Designing a minibinder against the ascorbate-specific PTS system EIIA component

The target is the ascorbate-specific PTS system EIIA component of Shigella boydii serotype 4: MKLRDSLAENKSIRLQAEAETWQDAVKIGVDLLVAADVVEPRYYQAILDAVEQHGPYFVLAPGLAMPHGRPEEGVKKTGFALVTLKKPLEFNHEDNDPVDILITMAAVDANTHQEVGIMQIVNLFEDEENFDRLRACRTEQEVLDLIDRTNAAA

The starting design is a 76-residue minibinder: MSEEERELWELARDFFKKHKNTSAYKVVDDYLSGKSKSLSIMEKALIAGSLAYPAYYAGDEDLKEAIKELKKLVRQ

Modelled complex:
Amino acid sequence: MKLRDSLAENKSIRLQAEAETWQDAVKIGVDLLVAADVVEPRYYQAILDAVEQHGPYFVLAPGLAMPHGRPEEGVKKTGFALVTLKKPLEFNHEDNDPVDILITMAAVDANTHQEVGIMQIVNLFEDEENFDRLRACRTEQEVLDLIDRTNAAA
Amino acid sequence: MSEEERELWELARDFFKKHKNTSAYKVVDDYLSGKSKSLSIMEKALIAGSLAYPAYYAGDEDLKEAIKELKKLVRQ
Repeated sequence: MKLRDSLAENKSIRLQAEAETWQDAVKIGVDLLVAADVVEPRYYQAILDAVEQHGPYFVLAPGLAMPHGRPEEGVKKTGFALVTLKKPLEFNHEDNDPVDILITMAAVDANTHQEVGIMQIVNLFEDEENFDRLRACRTEQEVLDLIDRTNAAA
Repeated sequence: MSEEERELWELARDFFKKHKNTSAYKVVDDYLSGKSKSLSIMEKALIAGSLAYPAYYAGDEDLKEAIKELKKLVRQ
């Protein structure tokens, strides 16, 4: 599954969103996946419970979070949501706060999580200018075009 | 790199090999071998993301505490 196709088919892009807390920001992305029948509603609480137990484990790079739970915690199929925030939020991460880009990921198994999920996010931001290009996106088409250009340049 | 830091990186490399995570394995192995002198932002993200739920995916209780220390080291 391609990141680009998942976002387009599931209509799971929300740009310049407003949220008061990191929990609210995570919920925006999970709700997009619930609406697309990618995950069950309980996936949200599973992510929050994991943060309570392990800290902000999904804050991967400056400004970038990849909210995710486990396959058995309500994943129905593999899919992505993208949320950018109008105002960056603190996730209580020692090094990578504040966060304004959330790519919520649902993967049906561990291999899919790694090879379909993490690797596509890593590839997208291998060109570090893409952080700011994504922040500047205001329409779904701009996001899809950015991903397409990045993939063509690879 | 301290001997303690090197041992943590070797544990991470062994973990990635055990779980057939070839992308993260290569990044760590290049760093340990000196082929790469530093880790980029997204190389760190790959390692951190690949370690996010290591005990859950791996089922390896012995590695849980070492991986917690490695995550601190990678994250500064």

All structures and binding outcomes here come from computation, not measurement.

The site combines a nonpolar patch of the target (L60, I118, M119, V122, F125, F131), the polar Q114, and loops bearing Y57 and H68 through P71. The binder meets it mainly with its third helix. Each round makes replacements in the incumbent, the best design so far.

1. What follows from Y to M at position 57 and L to A at position 73? The binder's Y57, in helix 3, rests against target A110; its L73, in helix 4, has no lasting target contact.

Prediction: The pair is predicted to boost binding, and this design becomes the incumbent. Binder M57 lies against target Y57, H68, G69 and R70, while the backbone of binder Y56 gains a hydrogen bond to target H54. Flexible methionine may fit these loops better than tyrosine, although A73 could also contribute.

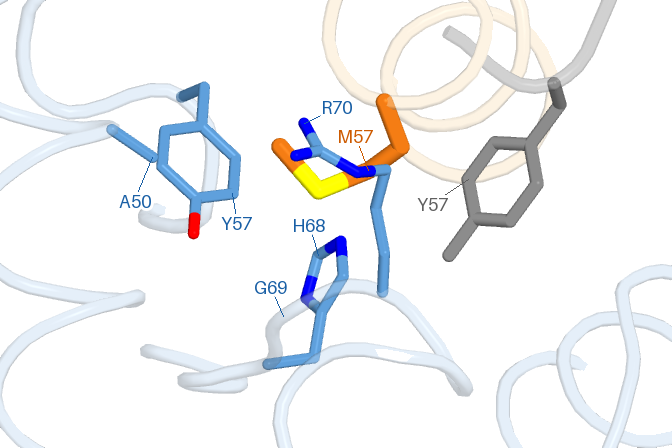
Y to M at position 57 near target Y57, H68 and R70, with the old binder laid onto the new pose: old side chain gray, new orange, target residues blue. Throughout, dashed lines are the polar contacts of just the one model drawn; the text goes by what most predictions agree on, which may be fewer bonds.

2. How about A to W at position 52 and Y to I at position 53, both in helix 3? A52 grazes target Y57, and Y53 sits against target P71, A110 and H113.

Prediction: Predicted affinity falls sharply, so the incumbent stays. W52 presses on target Y57, and I53 meets target H68, H113 and I118, but the hydrogen bond to target H54 disappears. Added bulk beside a lost aromatic ring may shift how the helix sits.

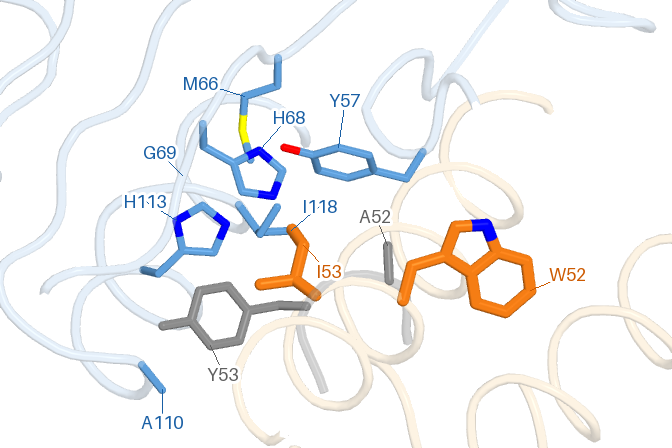
A to W at position 52 and Y to I at position 53, with target Y57, H68, H113 and I118.

3. What happens with K to G at position 20, in a loop, and A to P at position 24, in helix 2? Neither old residue holds a steady target contact.

Prediction: This is a better predicted binder, and both replacements carry forward. G20 brushes target E115, P24 brushes target Q114, and binder L46 gains contact with target M119. Glycine permits unusual turns and proline often suits a helix's beginning, so the benefit may lie in backbone shape.

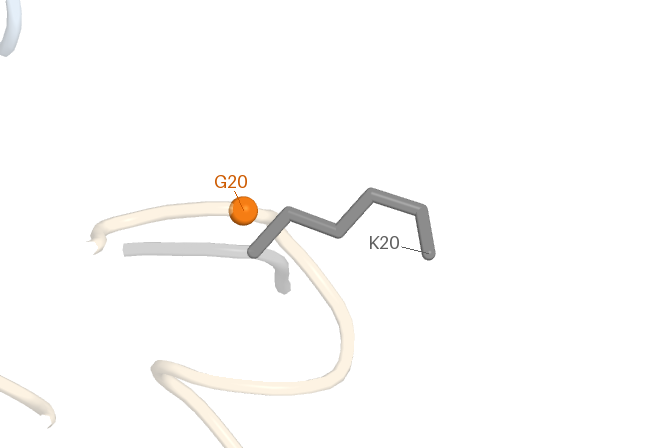
K to G at position 20, with no target residue near enough to draw.

4. What about M to W at position 42 and M to F at position 57? In helix 3, M42 nestles against target V122, F125 and F131, while M57 covers target Y57 and H68 through R70.

Prediction: By the model, this design is far less likely to bind, and it is set aside. F57 preserves the loop contacts and adds target A50. W42 hydrogen-bonds to target N123 and the V122 backbone but leaves both phenylalanines, suggesting that its large ring fits that patch poorly.

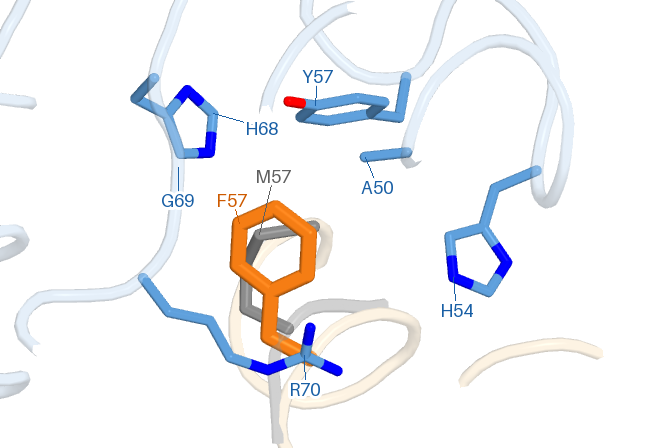
M to F at position 57, with target A50, Y57, H68 and R70.

5. How does helix 3 take L to I at position 46 and L to A at position 51? L46 touches target M119 and V122; L51 has no regular partner on the target.

Prediction: These replacements are predicted to diminish binding greatly, and neither is kept. No reliable bound arrangement emerges, so new contacts cannot be described. Isoleucine's branching near the backbone could disturb packing, or the smaller alanine could weaken the binder's fold.

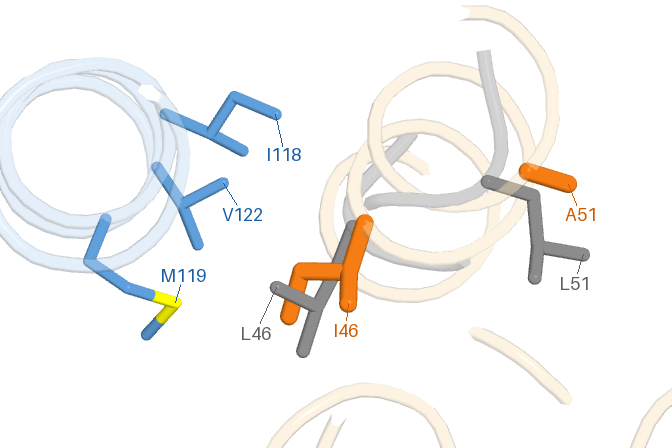
L to I at position 46 and L to A at position 51, with target I118, M119 and V122.

6. Where do Y to S at position 53 and K to R at position 71 lead? Y53 lies on target P71, A110 and H113, and K71, in helix 4, just reaches target D95.

Prediction: The result is a much poorer predicted binder, leaving the incumbent in place. S53 retains only target H113, and R71 skims target Y57 and H93. Both rounds that remove Y53 fare badly, which suggests that its broad ring matters, though neither tests it alone.

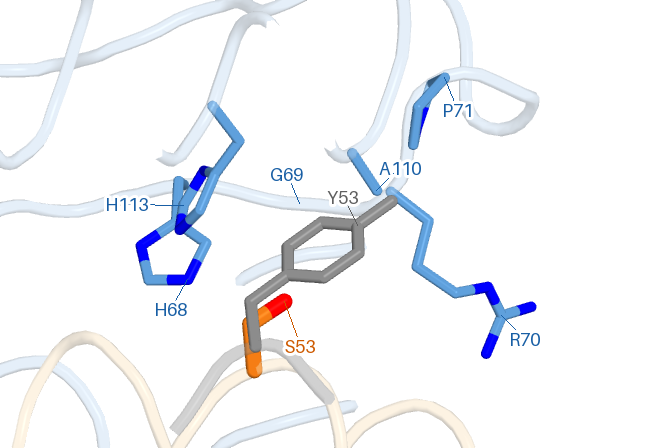
Y to S at position 53, with target P71, A110 and H113.

7. What comes of S to D at position 50 and M to R at position 57? S50, in helix 3, hydrogen-bonds to target Q114, and M57 leans on target Y57 and H68 through R70.

Prediction: Predicted affinity falls steeply, and the incumbent stands. The model cannot place this binder with confidence. Arginine might be repelled by target R70, and aspartate might bury an unpaired charge.

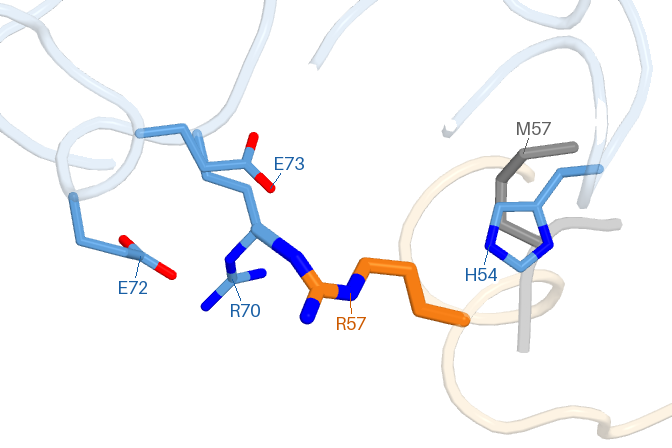
M to R at position 57, with the old binder laid onto the new pose, near target H54, R70, E72 and E73.

8. What do M to H at position 42 and K to L at position 64 do? M42 contacts target V122, F125 and F131; K64, in helix 4, lightly touches target H54.

Prediction: Binding is much less likely, by the model, so both are dropped. L64 settles against target H54, while H42 meets target V122 and E126. Like tryptophan, histidine loses both phenylalanines, pointing to a preference for a flexible, nonpolar chain here.

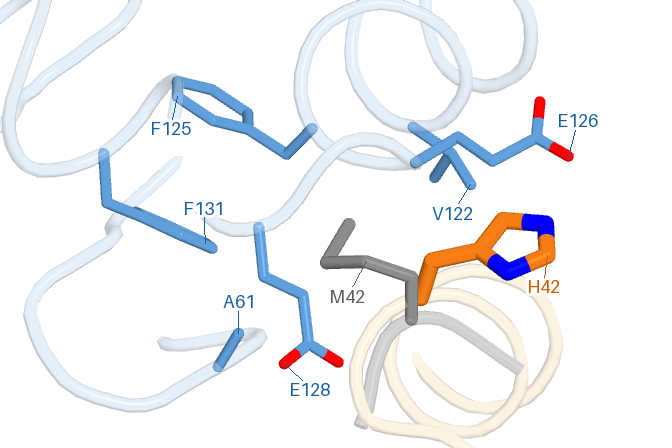
M to H at position 42, with target V122, F125, E126 and F131.

9. How does the design respond to A to E at position 58, in helix 3, and D to N at position 60, in the following loop? Neither old residue consistently touches the target.

Prediction: Predicted affinity rises, giving a new incumbent. E58 only grazes target A110, and N60 makes no steady contact, so the contacts do not explain the gain.

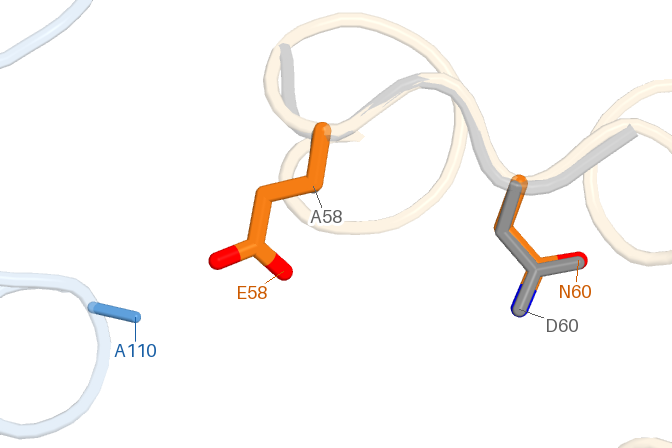
A to E at position 58 and D to N at position 60, with target A110.

10. What should we expect from S to A at position 23 and G to A at position 49? S23, in helix 2, rests on target M119; G49, in helix 3, brushes target L60 and I118.

Prediction: Predicted affinity is about unchanged, and the incumbent remains. A23 keeps target M119, and A49 fits more closely against target L60 and I118. Losses elsewhere, including binder L46's contact with target M119, may offset that packing.

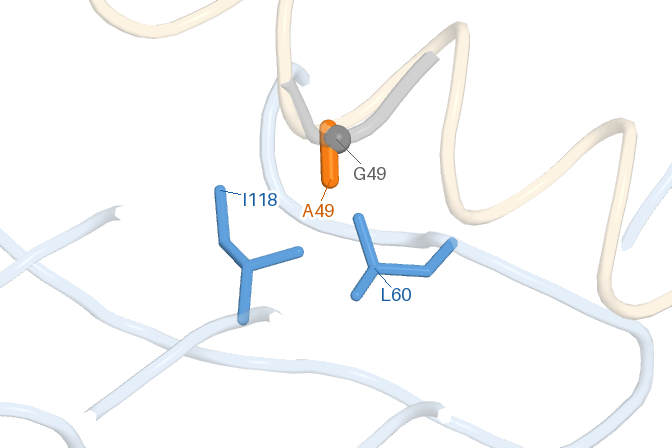
G to A at position 49, with target L60 and I118.

11. And I to Y at position 41 with S to L at position 50? In helix 3, I41 lies against target E128, and S50 hydrogen-bonds to target Q114.

Prediction: This is a far poorer predicted binder and is not kept. Y41 moves to target P62. L50 contacts target Q114 and I118, with a backbone hydrogen bond to Q114, while binder M42 loses target V122 and F125. The larger side chains may lever the helix off that patch.

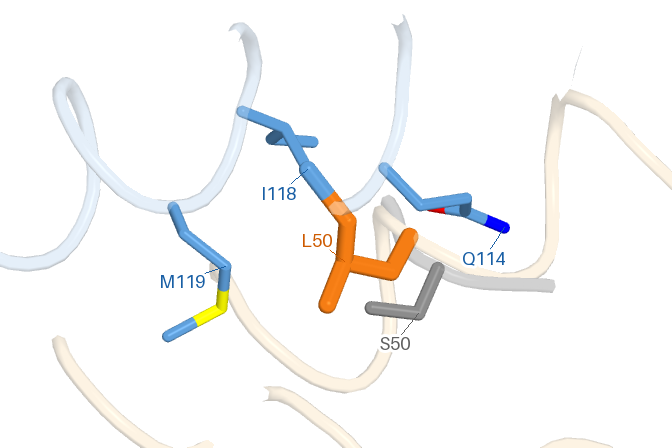
S to L at position 50, with target Q114, I118 and M119.

12. What if G to A at position 49 accompanies M to F at position 57? G49 skims target L60 and I118, and M57 lies along target Y57 and H68 through R70.

Prediction: The design is about as likely to bind, by the model, and the incumbent holds. A49 sits against target L60 and I118; F57 keeps the loop contacts and adds target A50. Phenylalanine thus seems tolerated, making W42 the likelier cause of the loss in round 4.

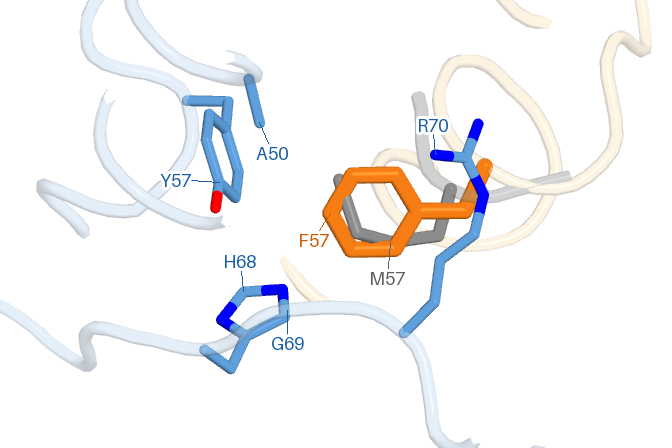
M to F at position 57, with target A50, Y57 and H68 through R70.

13. What results from G to K at position 20 and S to M at position 50? G20 just reaches target E115, and S50 has its hydrogen bond to target Q114.

Prediction: The pair is predicted to diminish binding and is discarded. K20 finds no steady partner. M50, like leucine, contacts target Q114 and I118, while binder L46 loses target M119. Position 50 may have little room, though undoing the loop glycine could also cost something.

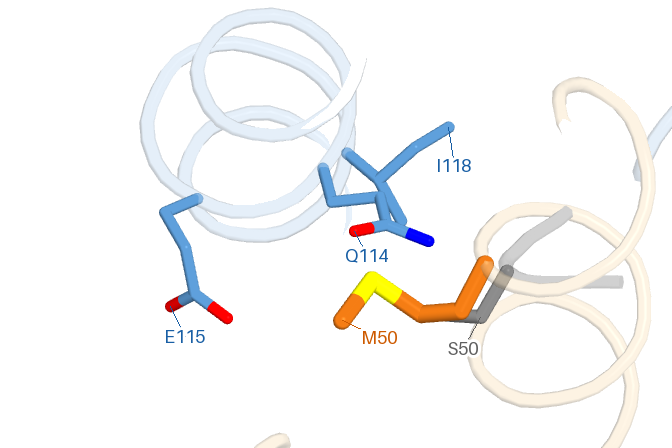
S to M at position 50, with target Q114, E115 and I118.

14. What is the effect of T to D at position 22, in helix 2, and A to L at position 48, in helix 3? Neither old residue maintains contact with the target.

Prediction: By the model, this design is more likely to bind, and it becomes the incumbent. Neither new residue steadily touches the target, so contacts offer no explanation. Aspartate may stabilize the start of its helix, or leucine may improve internal packing.

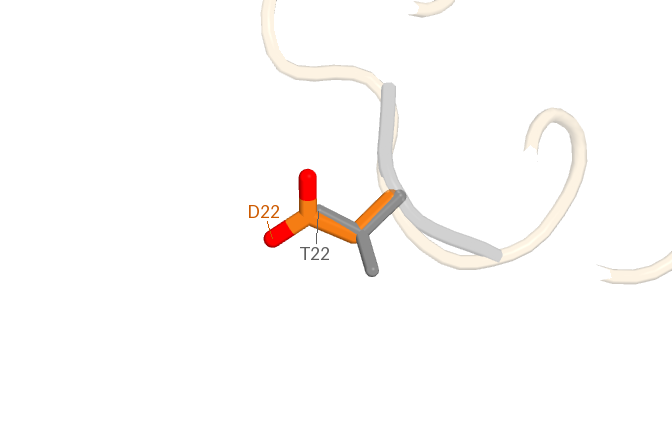
T to D at position 22, with no target residue near enough to draw.

The best design combines rounds 1, 3, 9 and 14, has a confidently modelled interface, and is a far better predicted binder than the start: MSEEERELWELARDFFKKHGNDSPYKVVDDYLSGKSKSLSIMEKALILGSLAYPAYMEGNEDLKEAIKELKKAVRQ

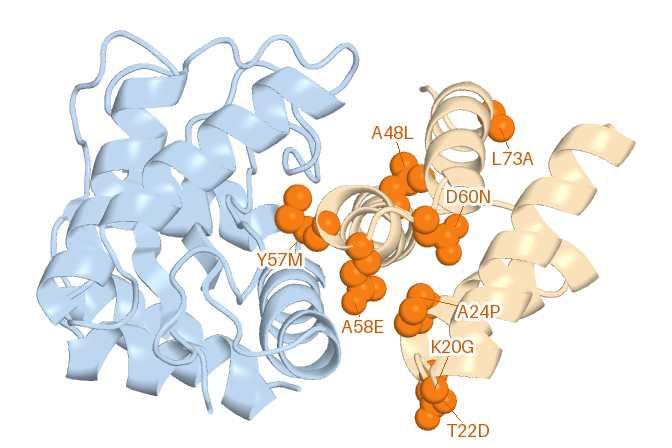
The final complex, with the target pale blue, the binder pale orange, and side chains that differ from the start as orange spheres.

What, then, does this target want? The predictions favor a helix that lays nonpolar side chains along the site: binder M42 on target V122, F125 and F131, binder A45 on target L60, and binder L46 on target M119 and V122. They favor a small hydrogen-bonding serine at position 50 for target Q114, tyrosine at 53 for target H68, A110 and H113, and methionine or phenylalanine at 57 for the loops around target Y57 and R70.

They argue against rings at binder position 42, bulk or charge at 50, smaller side chains at 53 and arginine at 57, though each lesson is inferred from paired replacements. They also favor attention to residues with little or no target contact, which may help hold the binding helix in place.